The binder covers a surface made mostly of loops, with a short stretch of helix, on a zinc/iron-chelating domain-containing protein from Halobacteriovorax. Aromatic and aliphatic side chains lie there among several arginines, and the 80-residue minibinder meets them mainly with its first two helices.

Target sequence: MTNKAQNLYEHLLSSFELPNYAVRRSVLNENMNSLLDREINCFSCSGLCCTFVSNSMQTDPVQTLELYLFLKDNNRWNDELIAELKEVIRNNRLDYEIQTGAGSMFRRTYTCPFYNKGPKGCSISPEWKPFGCLGFNAKSSGASEGSDCHSDLDLLQKREDLFEGREELANHYLKEKLDLYWDKLPMPVALLELNKKLISEEV

Starting binder sequence: GPSREQIIRMLYSELAVTLIDRYDEDGSEESKQRLDNFGDFLGEYIVNDPAIFDQLAELFAGEDRERAEELIEEYQARLQ

Predicted starting complex, target first:
Amino acid sequence: MTNKAQNLYEHLLSSFELPNYAVRRSVLNENMNSLLDREINCFSCSGLCCTFVSNSMQTDPVQTLELYLFLKDNNRWNDELIAELKEVIRNNRLDYEIQTGAGSMFRRTYTCPFYNKGPKGCSISPEWKPFGCLGFNAKSSGASEGSDCHSDLDLLQKREDLFEGREELANHYLKEKLDLYWDKLPMPVALLELNKKLISEEV
Amino acid sequence: GPSREQIIRMLYSELAVTLIDRYDEDGSEESKQRLDNFGDFLGEYIVNDPAIFDQLAELFAGEDRERAEELIEEYQARLQ
Repeated sequence: MTNKAQNLYEHLLSSFELPNYAVRRSVLNENMNSLLDREINCFSCSGLCCTFVSNSMQTDPVQTLELYLFLKDNNRWNDELIAELKEVIRNNRLDYEIQTGAGSMFRRTYTCPFYNKGPKGCSISPEWKPFGCLGFNAKSSGASEGSDCHSDLDLLQKREDLFEGREELANHYLKEKLDLYWDKLPMPVALLELNKKLISEEV
Repeated sequence: GPSREQIIRMLYSELAVTLIDRYDEDGSEESKQRLDNFGDFLGEYIVNDPAIFDQLAELFAGEDRERAEELIEEYQARLQ
């Protein structure tokens, strides 16, 4: 069941000499580990960055495929998750794009479906999280409800530069191979759209 | 607290949901026009006027959504 998606992923990486999900995130996770040494982590924080107040995460096709594979491999891709993804889309109207002119769209917030209700933290393993999540860090441990967090744009750019445009090529290939209409979508929409295309090819 | 950008993005996301839901409920030309005007306002807002940002952020922080919507309409009229 995951073999087709896994084979597609492996082919995509080899075609563009692109390291796997873990290596592509290694710089970000090394930074997270250094923050853990200072007791700066999501376990001591409210997780505000995962909620409607601040979360506007969008994922490209390759990151979406990596997250999809993680969910499949951990037996978490099921009807309950699909229903939760649809609920997030409906409640935040992520099904409707608001154009702001010149081909731009308004990037909107939503509560992440992988946010642990009640406990602080994300249910996705760090090696599989979207880059923006890994690059969004608190400045001090436990002190705020996520209001101390910010995007580390320099770190995110350093990560991207390591792969010298090969990620863009891989994303373009995946778009053509699966006939995807999007470069990035809100993560719940991206997951459902990718799943739709993967299932239709299995038939 | 949250950064100014985070507050504003959250507030406009909440307003967007309201405007989209109103359009779905009645399908009227007025509701469609409000939604289109909101998109145009966001385009202008990103580029041009931090004072509008401050007023809207203050109103939404005070949870006066009705007044904030009225102010958006007022500024759209002034931008035309």

Every structure and binding outcome here is computed, and none has been measured. Each variant is compared with the parent sequence, the best design up to that point. Mutations are always in the binder.

Arginine 9 to methionine in helix 1, with phenylalanine 38 to tyrosine in helix 2, is predicted to be about neutral for binding. Arg9 lies against target Phe106, Arg107 and Thr109 and hydrogen bonds to the Arg107 backbone, whereas Met9 keeps only Phe106. Tyr38 merely grazes target Ile98, which Phe38 packs against. Binder Leu42 loses target Thr100, but binder Ala16 gains target Phe106, which may partly compensate.

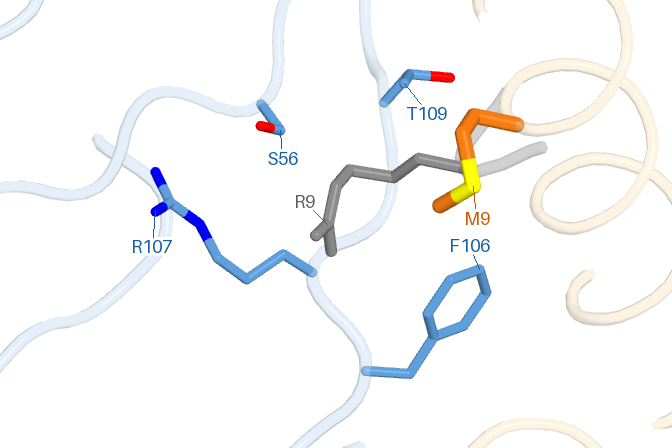
Arginine 9 to methionine near target Phe106, Arg107 and Thr109, with the old side chain gray, the new one orange and target residues blue. Only one of the repeated predictions is pictured each time, with dashes for its possible hydrogen bonds; the description keeps to bonds found in a majority of the models.

Following tyrosine 12 to glutamine and serine 13 to asparagine, both in helix 1, the complex shows essentially unchanged predicted binding. Gln12 still rests on target Phe106. Ser13 touches target Phe52, Arg108 and Thr109 and hydrogen bonds to Thr109, while Asn13 retains only Arg108. Binder Arg9 also loses its hydrogen bond, and new packing by binder Gln6 and Ala16 may offset these losses.

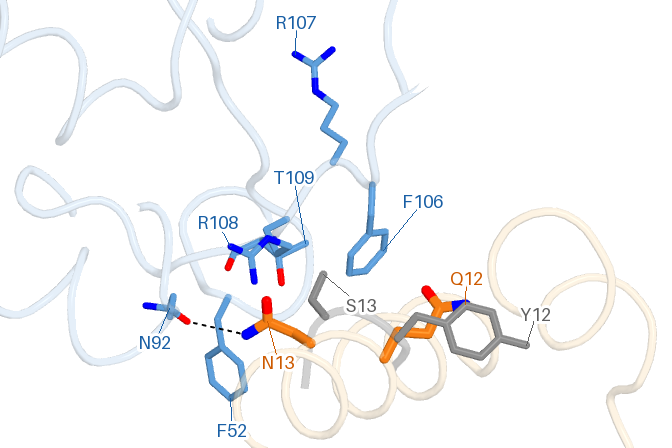
Tyrosine 12 to glutamine and serine 13 to asparagine near target Phe106, Arg108 and Thr109.

In this binder, isoleucine 20 to valine with leucine 35 to serine sharply reduces predicted binding. The model cannot place the variant reliably. In the parent, Ile20 of helix 1 and Leu35 of helix 2 both cover target Tyr96 and Ile98, and Ile20 also meets target Arg93. Shortening both and making one polar probably leaves this hydrophobic patch poorly covered, though their effects cannot be separated.

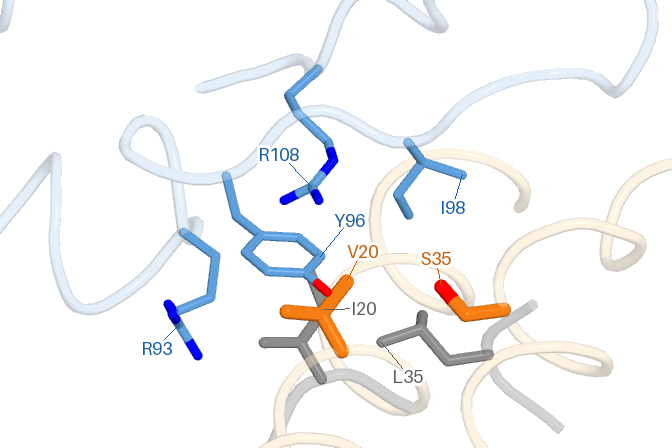
Isoleucine 20 to valine and leucine 35 to serine near target Arg93, Tyr96 and Ile98.

The variant with tyrosine 12 to leucine and leucine 35 to isoleucine is a predicted improvement on the parent sequence. Both positions stay hydrophobic and keep their target partners, Phe106 for Leu12, and Tyr96 and Ile98 for Ile35. Binder Tyr23 now reaches target Tyr96, and binder Phe38 reaches target Phe106, suggesting that the helices settle more closely. Both mutations are carried forward, with neither credited alone.

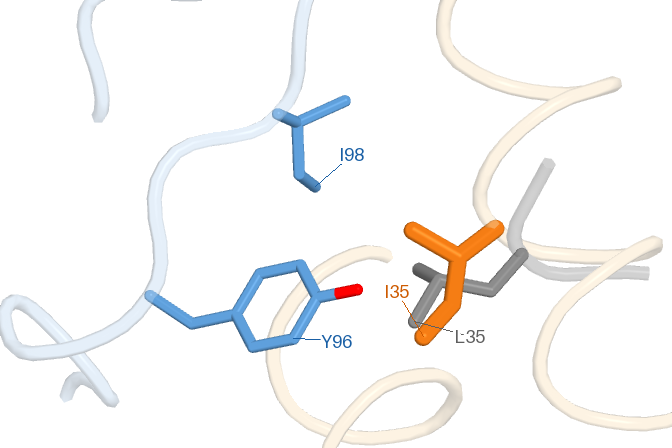
Leucine 35 to isoleucine beside target Tyr96 and Ile98.

With this new parent as the baseline, serine 13 to lysine plus phenylalanine 38 to proline greatly lowers predicted affinity. Lys13 keeps target Arg108 and trades a hydrogen bond to the target Thr109 backbone for one to target Asn92. Pro38 touches target Thr100 in place of Ile98 and Phe106. Proline may distort helix 2, and lysine may be repelled by the target's arginines, so either could be responsible.

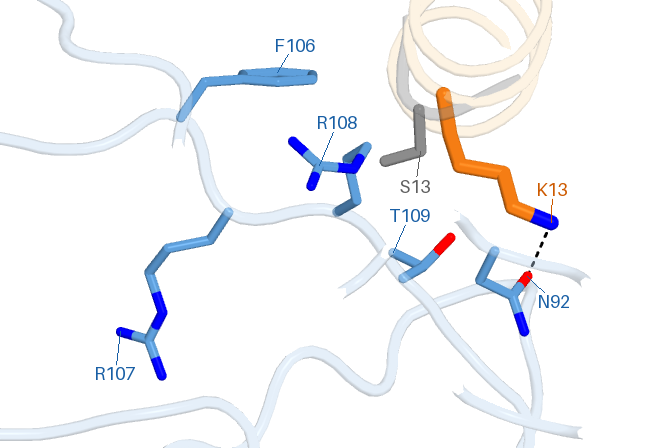
Serine 13 to lysine near target Asn92, Arg108 and Thr109.

Leucine 12 to glutamate with isoleucine 20 to tyrosine counts as a large loss in predicted binding. No dependable complex emerges. Glu12 would put a charge where leucine meets target Phe106, and Tyr20 would need room for a ring where isoleucine fits against target Arg93, Tyr96 and Ile98. Either mismatch is a plausible cause.

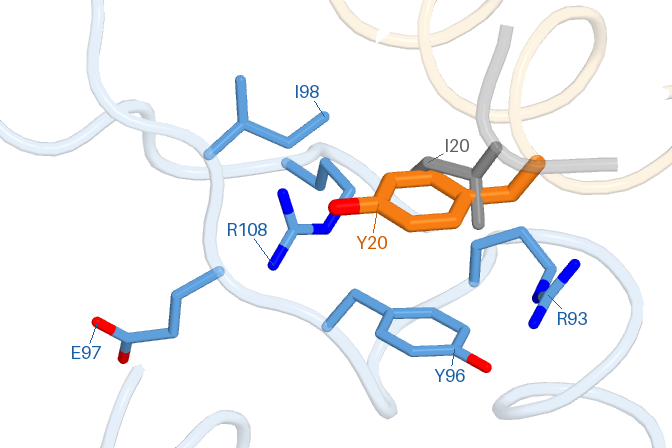
Isoleucine 20 to tyrosine near target Arg93, Tyr96 and Ile98.

After serine 13 to aspartate and isoleucine 20 to tryptophan, the complex shows severely impaired predicted binding. The binder's position is again uncertain. Tryptophan may be too bulky for the site around target Tyr96 and Ile98. Aspartate could pair with target Arg108, but unlike serine its side chain cannot normally donate a hydrogen bond. Neither effect is isolated.

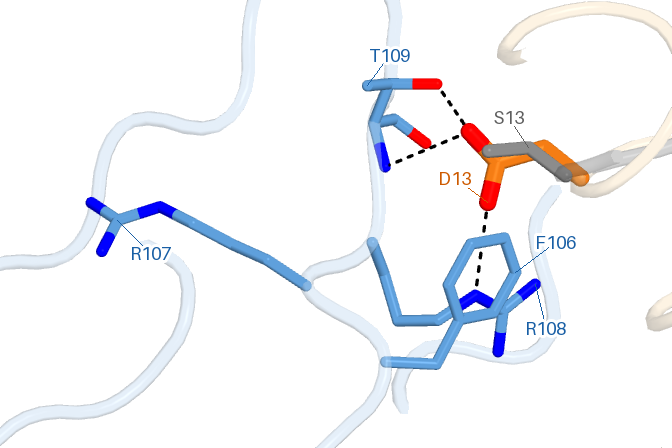
Serine 13 to aspartate near target Arg108 and Thr109.

Serine 13 to asparagine, on its own, boosts predicted binding. Ser13 packs against target Arg108 and hydrogen bonds to the target Thr109 backbone. Asn13 keeps that bond and adds bonds to the side chains of both residues, probably because its amide can both donate and accept. The same mutation makes none of these bonds in the earlier variant with Gln12, so its value appears to depend on context. Asn13 joins the parent sequence.

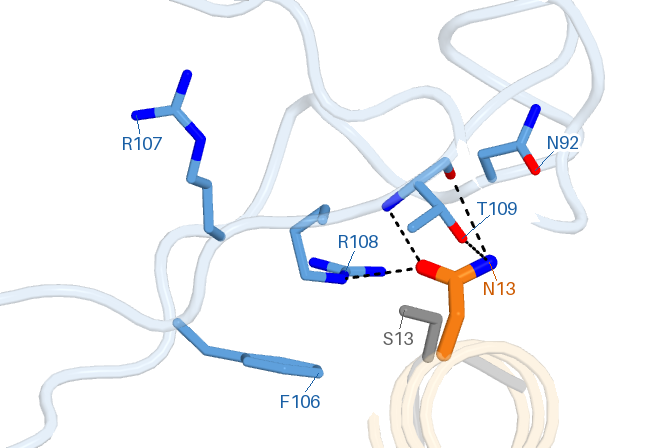
Serine 13 to asparagine near target Asn92, Arg108 and Thr109.

Glutamate 58 to aspartate represents no real change from the parent in predicted binding. This helix 3 position makes no persistent target contact with either residue, and the charge is conserved. Binder Leu12 loses its contact with target Phe106, at no evident cost.

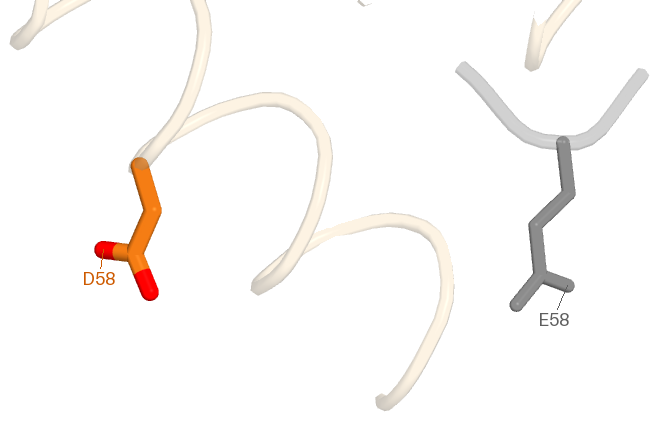
Glutamate 58 to aspartate, with the old binder laid onto the new pose and no target residue close enough to draw.

Relative to the parent, asparagine 13 to histidine with aspartate 24 to asparagine keeps predicted affinity near baseline. His13 preserves the bond to the target Thr109 backbone and exchanges the side-chain bonds to target Arg108 and Thr109 for one to target Asn92. Asn24, in helix 1, gives up the salt bridge to target Arg93 and only brushes it. Histidine, also a donor and acceptor, seems an adequate substitute for Asn13.

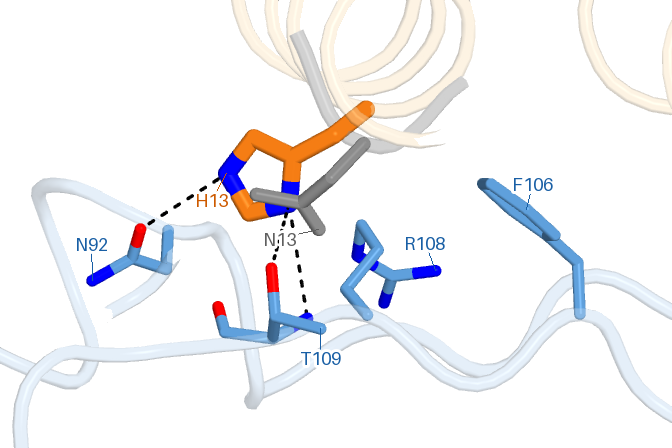
Asparagine 13 to histidine near target Asn92, Arg108 and Thr109.

Serine 3 to methionine with phenylalanine 38 to proline is predicted to be strongly unfavorable for binding. Ser3, in the N-terminal loop, only skims target Ser147, and Met3 has no lasting contact. Pro38 loses target Ile98 and Phe106, while binder Ala16 and Arg9 lose packing too. Proline is the likelier cause, since it removes an interface ring and disfavors the helix, but it is not tested alone.

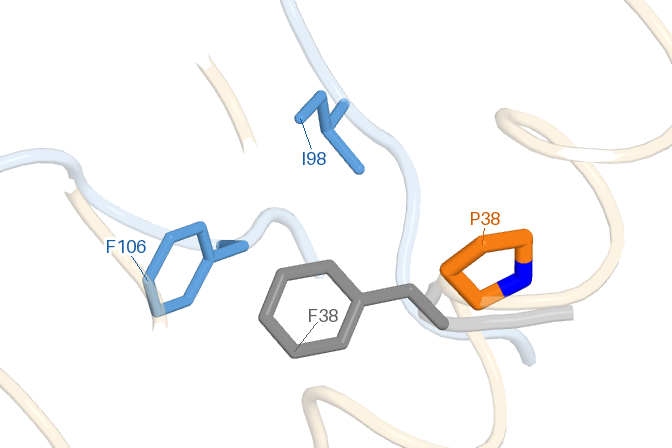
Phenylalanine 38 to proline near target Ile98 and Phe106.

Following aspartate 24 to threonine, the complex shows about the same predicted binding. A hydrogen bond replaces the salt bridge to target Arg93. As the Asn24 variant also suggests, this position does not seem to need a negative charge.

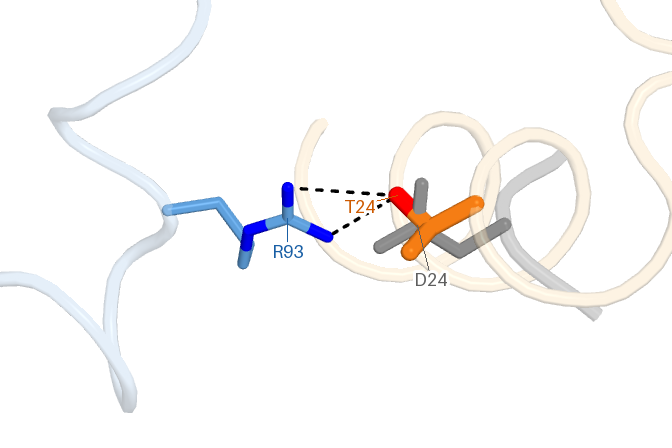
Aspartate 24 to threonine beside target Arg93.

In this binder, phenylalanine 38 to arginine drastically reduces predicted binding. The ring that rests on target Ile98 and Phe106 becomes a flexible, charged side chain, and no reliable placement remains. This single mutation, with the tolerated tyrosine and the unfavorable proline variants, suggests that an aromatic ring suits this nonpolar site.

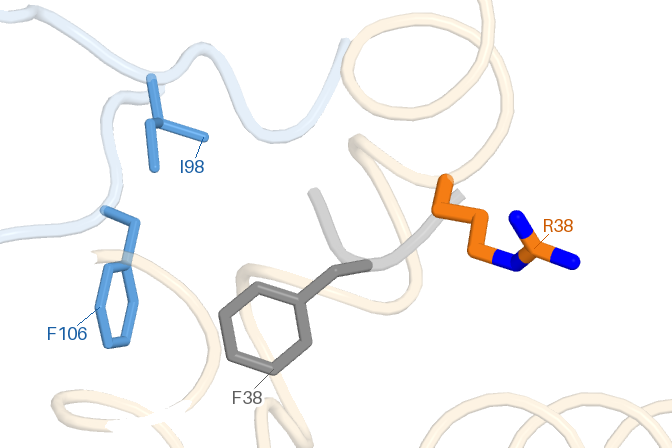
Phenylalanine 38 to arginine near target Ile98 and Phe106.

Isoleucine 20 to glutamine is a large predicted regression from the parent sequence. Gln20 still touches target Arg93 and Tyr96, and it adds hydrogen bonds to the Tyr96 backbone and target Arg108. However, it loses target Ile98, and binder Tyr23 loses Tyr96. The new bonds apparently cannot replace hydrophobic packing. A need for nonpolar bulk of isoleucine's size would also fit the valine, tyrosine and tryptophan variants.

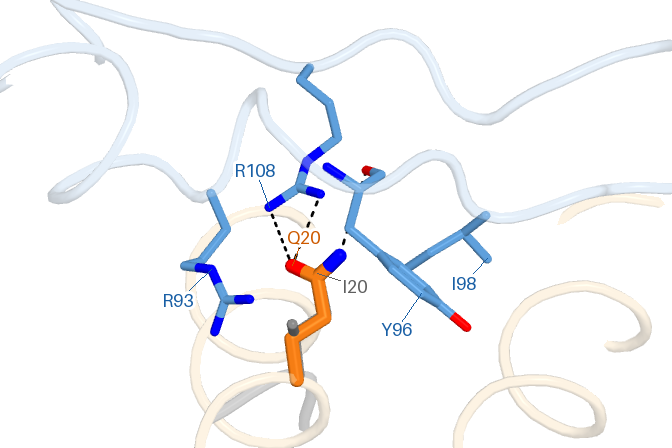
Isoleucine 20 to glutamine near target Arg93, Tyr96, Ile98 and Arg108.

Against the parent, arginine 9 to glutamine with isoleucine 46 to aspartate greatly raises predicted affinity. Arg9 here only packs against target Thr109, while Gln9 also hydrogen bonds to the target Arg107 backbone, and binder Asn13 gains target Phe52. Position 46, in a binder loop, has no stable target contact before or after. This variant alone cannot apportion the gain, and both mutations are carried forward.

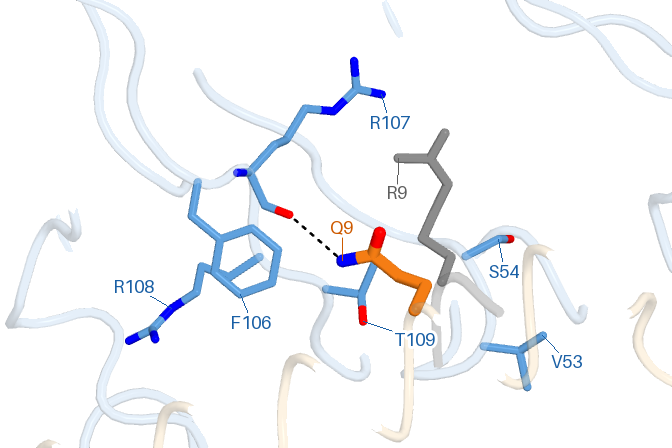
Arginine 9 to glutamine near target Phe106, Arg107 and Thr109.

The reversion of glutamine 9 to arginine is roughly neutral for predicted binding. Arg9 keeps target Thr109 and loses the bond to the target Arg107 backbone, while binder Asn13 gains contacts with target Phe106 and Arg108. Because this variant retains Asp46, that residue is the likelier source of the preceding gain. The contacts do not explain why, although an effect on the binder's fold or net charge is possible. The parent keeps Gln9.

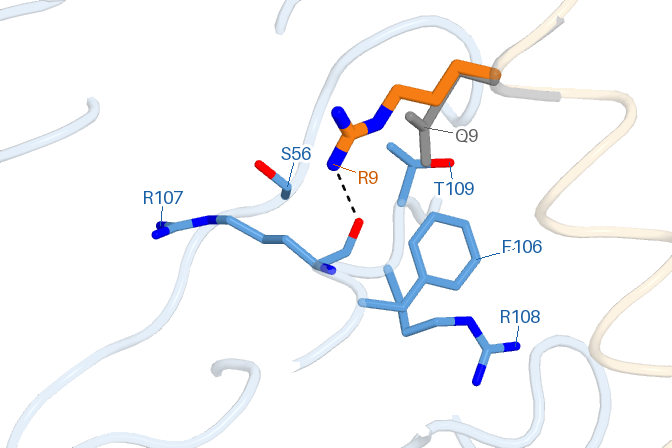
Glutamine 9 to arginine near target Phe106, Arg107 and Thr109.

With aspartate 24 to leucine, the complex shows little change in predicted binding. Leu24 packs against target Arg93 instead of forming a salt bridge. Even a nonpolar residue is tolerated, perhaps because binder Asp21 can also pair with that arginine. The parent keeps Asp24.

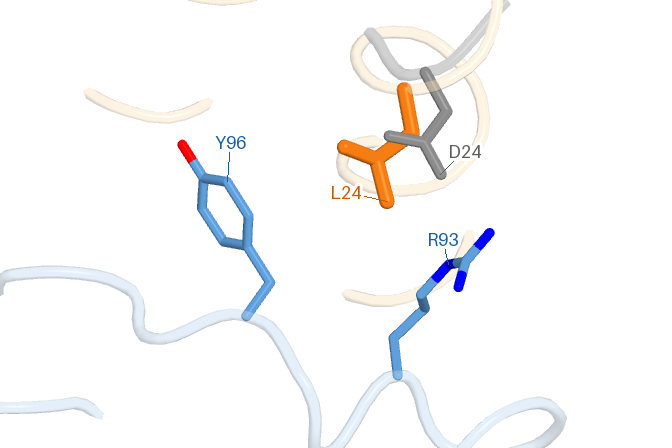
Aspartate 24 to leucine near target Arg93 and Tyr96.

The best design overall carries Gln9, Leu12, Asn13, Ile35 and Asp46. It is predicted to bind far better than the starting sequence, and its interface is modelled with confidence.

Final binder sequence: GPSREQIIQMLLNELAVTLIDRYDEDGSEESKQRIDNFGDFLGEYDVNDPAIFDQLAELFAGEDRERAEELIEEYQARLQ

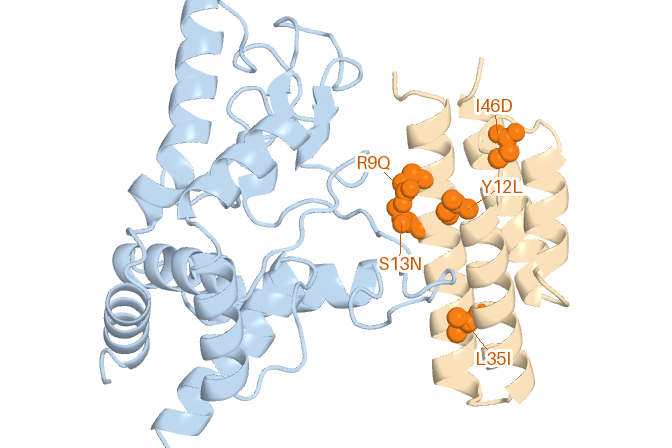
The whole final complex, with the target pale blue, the binder pale orange and side chains that differ from the start as orange spheres.

The predictions favor a binder that covers target Tyr96, Ile98 and Phe106 with well-fitted hydrophobic side chains. The clearest preferences are isoleucine at binder position 20 and an aromatic ring at 38, supported by isoleucine at 35 and leucine at 12. At position 13 they favor a neutral donor and acceptor, asparagine or possibly histidine, that can bond to the target Thr109 backbone. Aspartate at loop position 46 appears beneficial despite making no steady contact, while positions 9 and 24 accept varied chemistry.

The predictions argue most directly against glutamine at 20 and arginine at 38. Evidence from paired mutations also cautions against smaller or aromatic residues at 20, serine at 35, proline at 38 and charges at 12 or 13. On this surface, the models favor added hydrogen bonds only where the hydrophobic packing stays intact.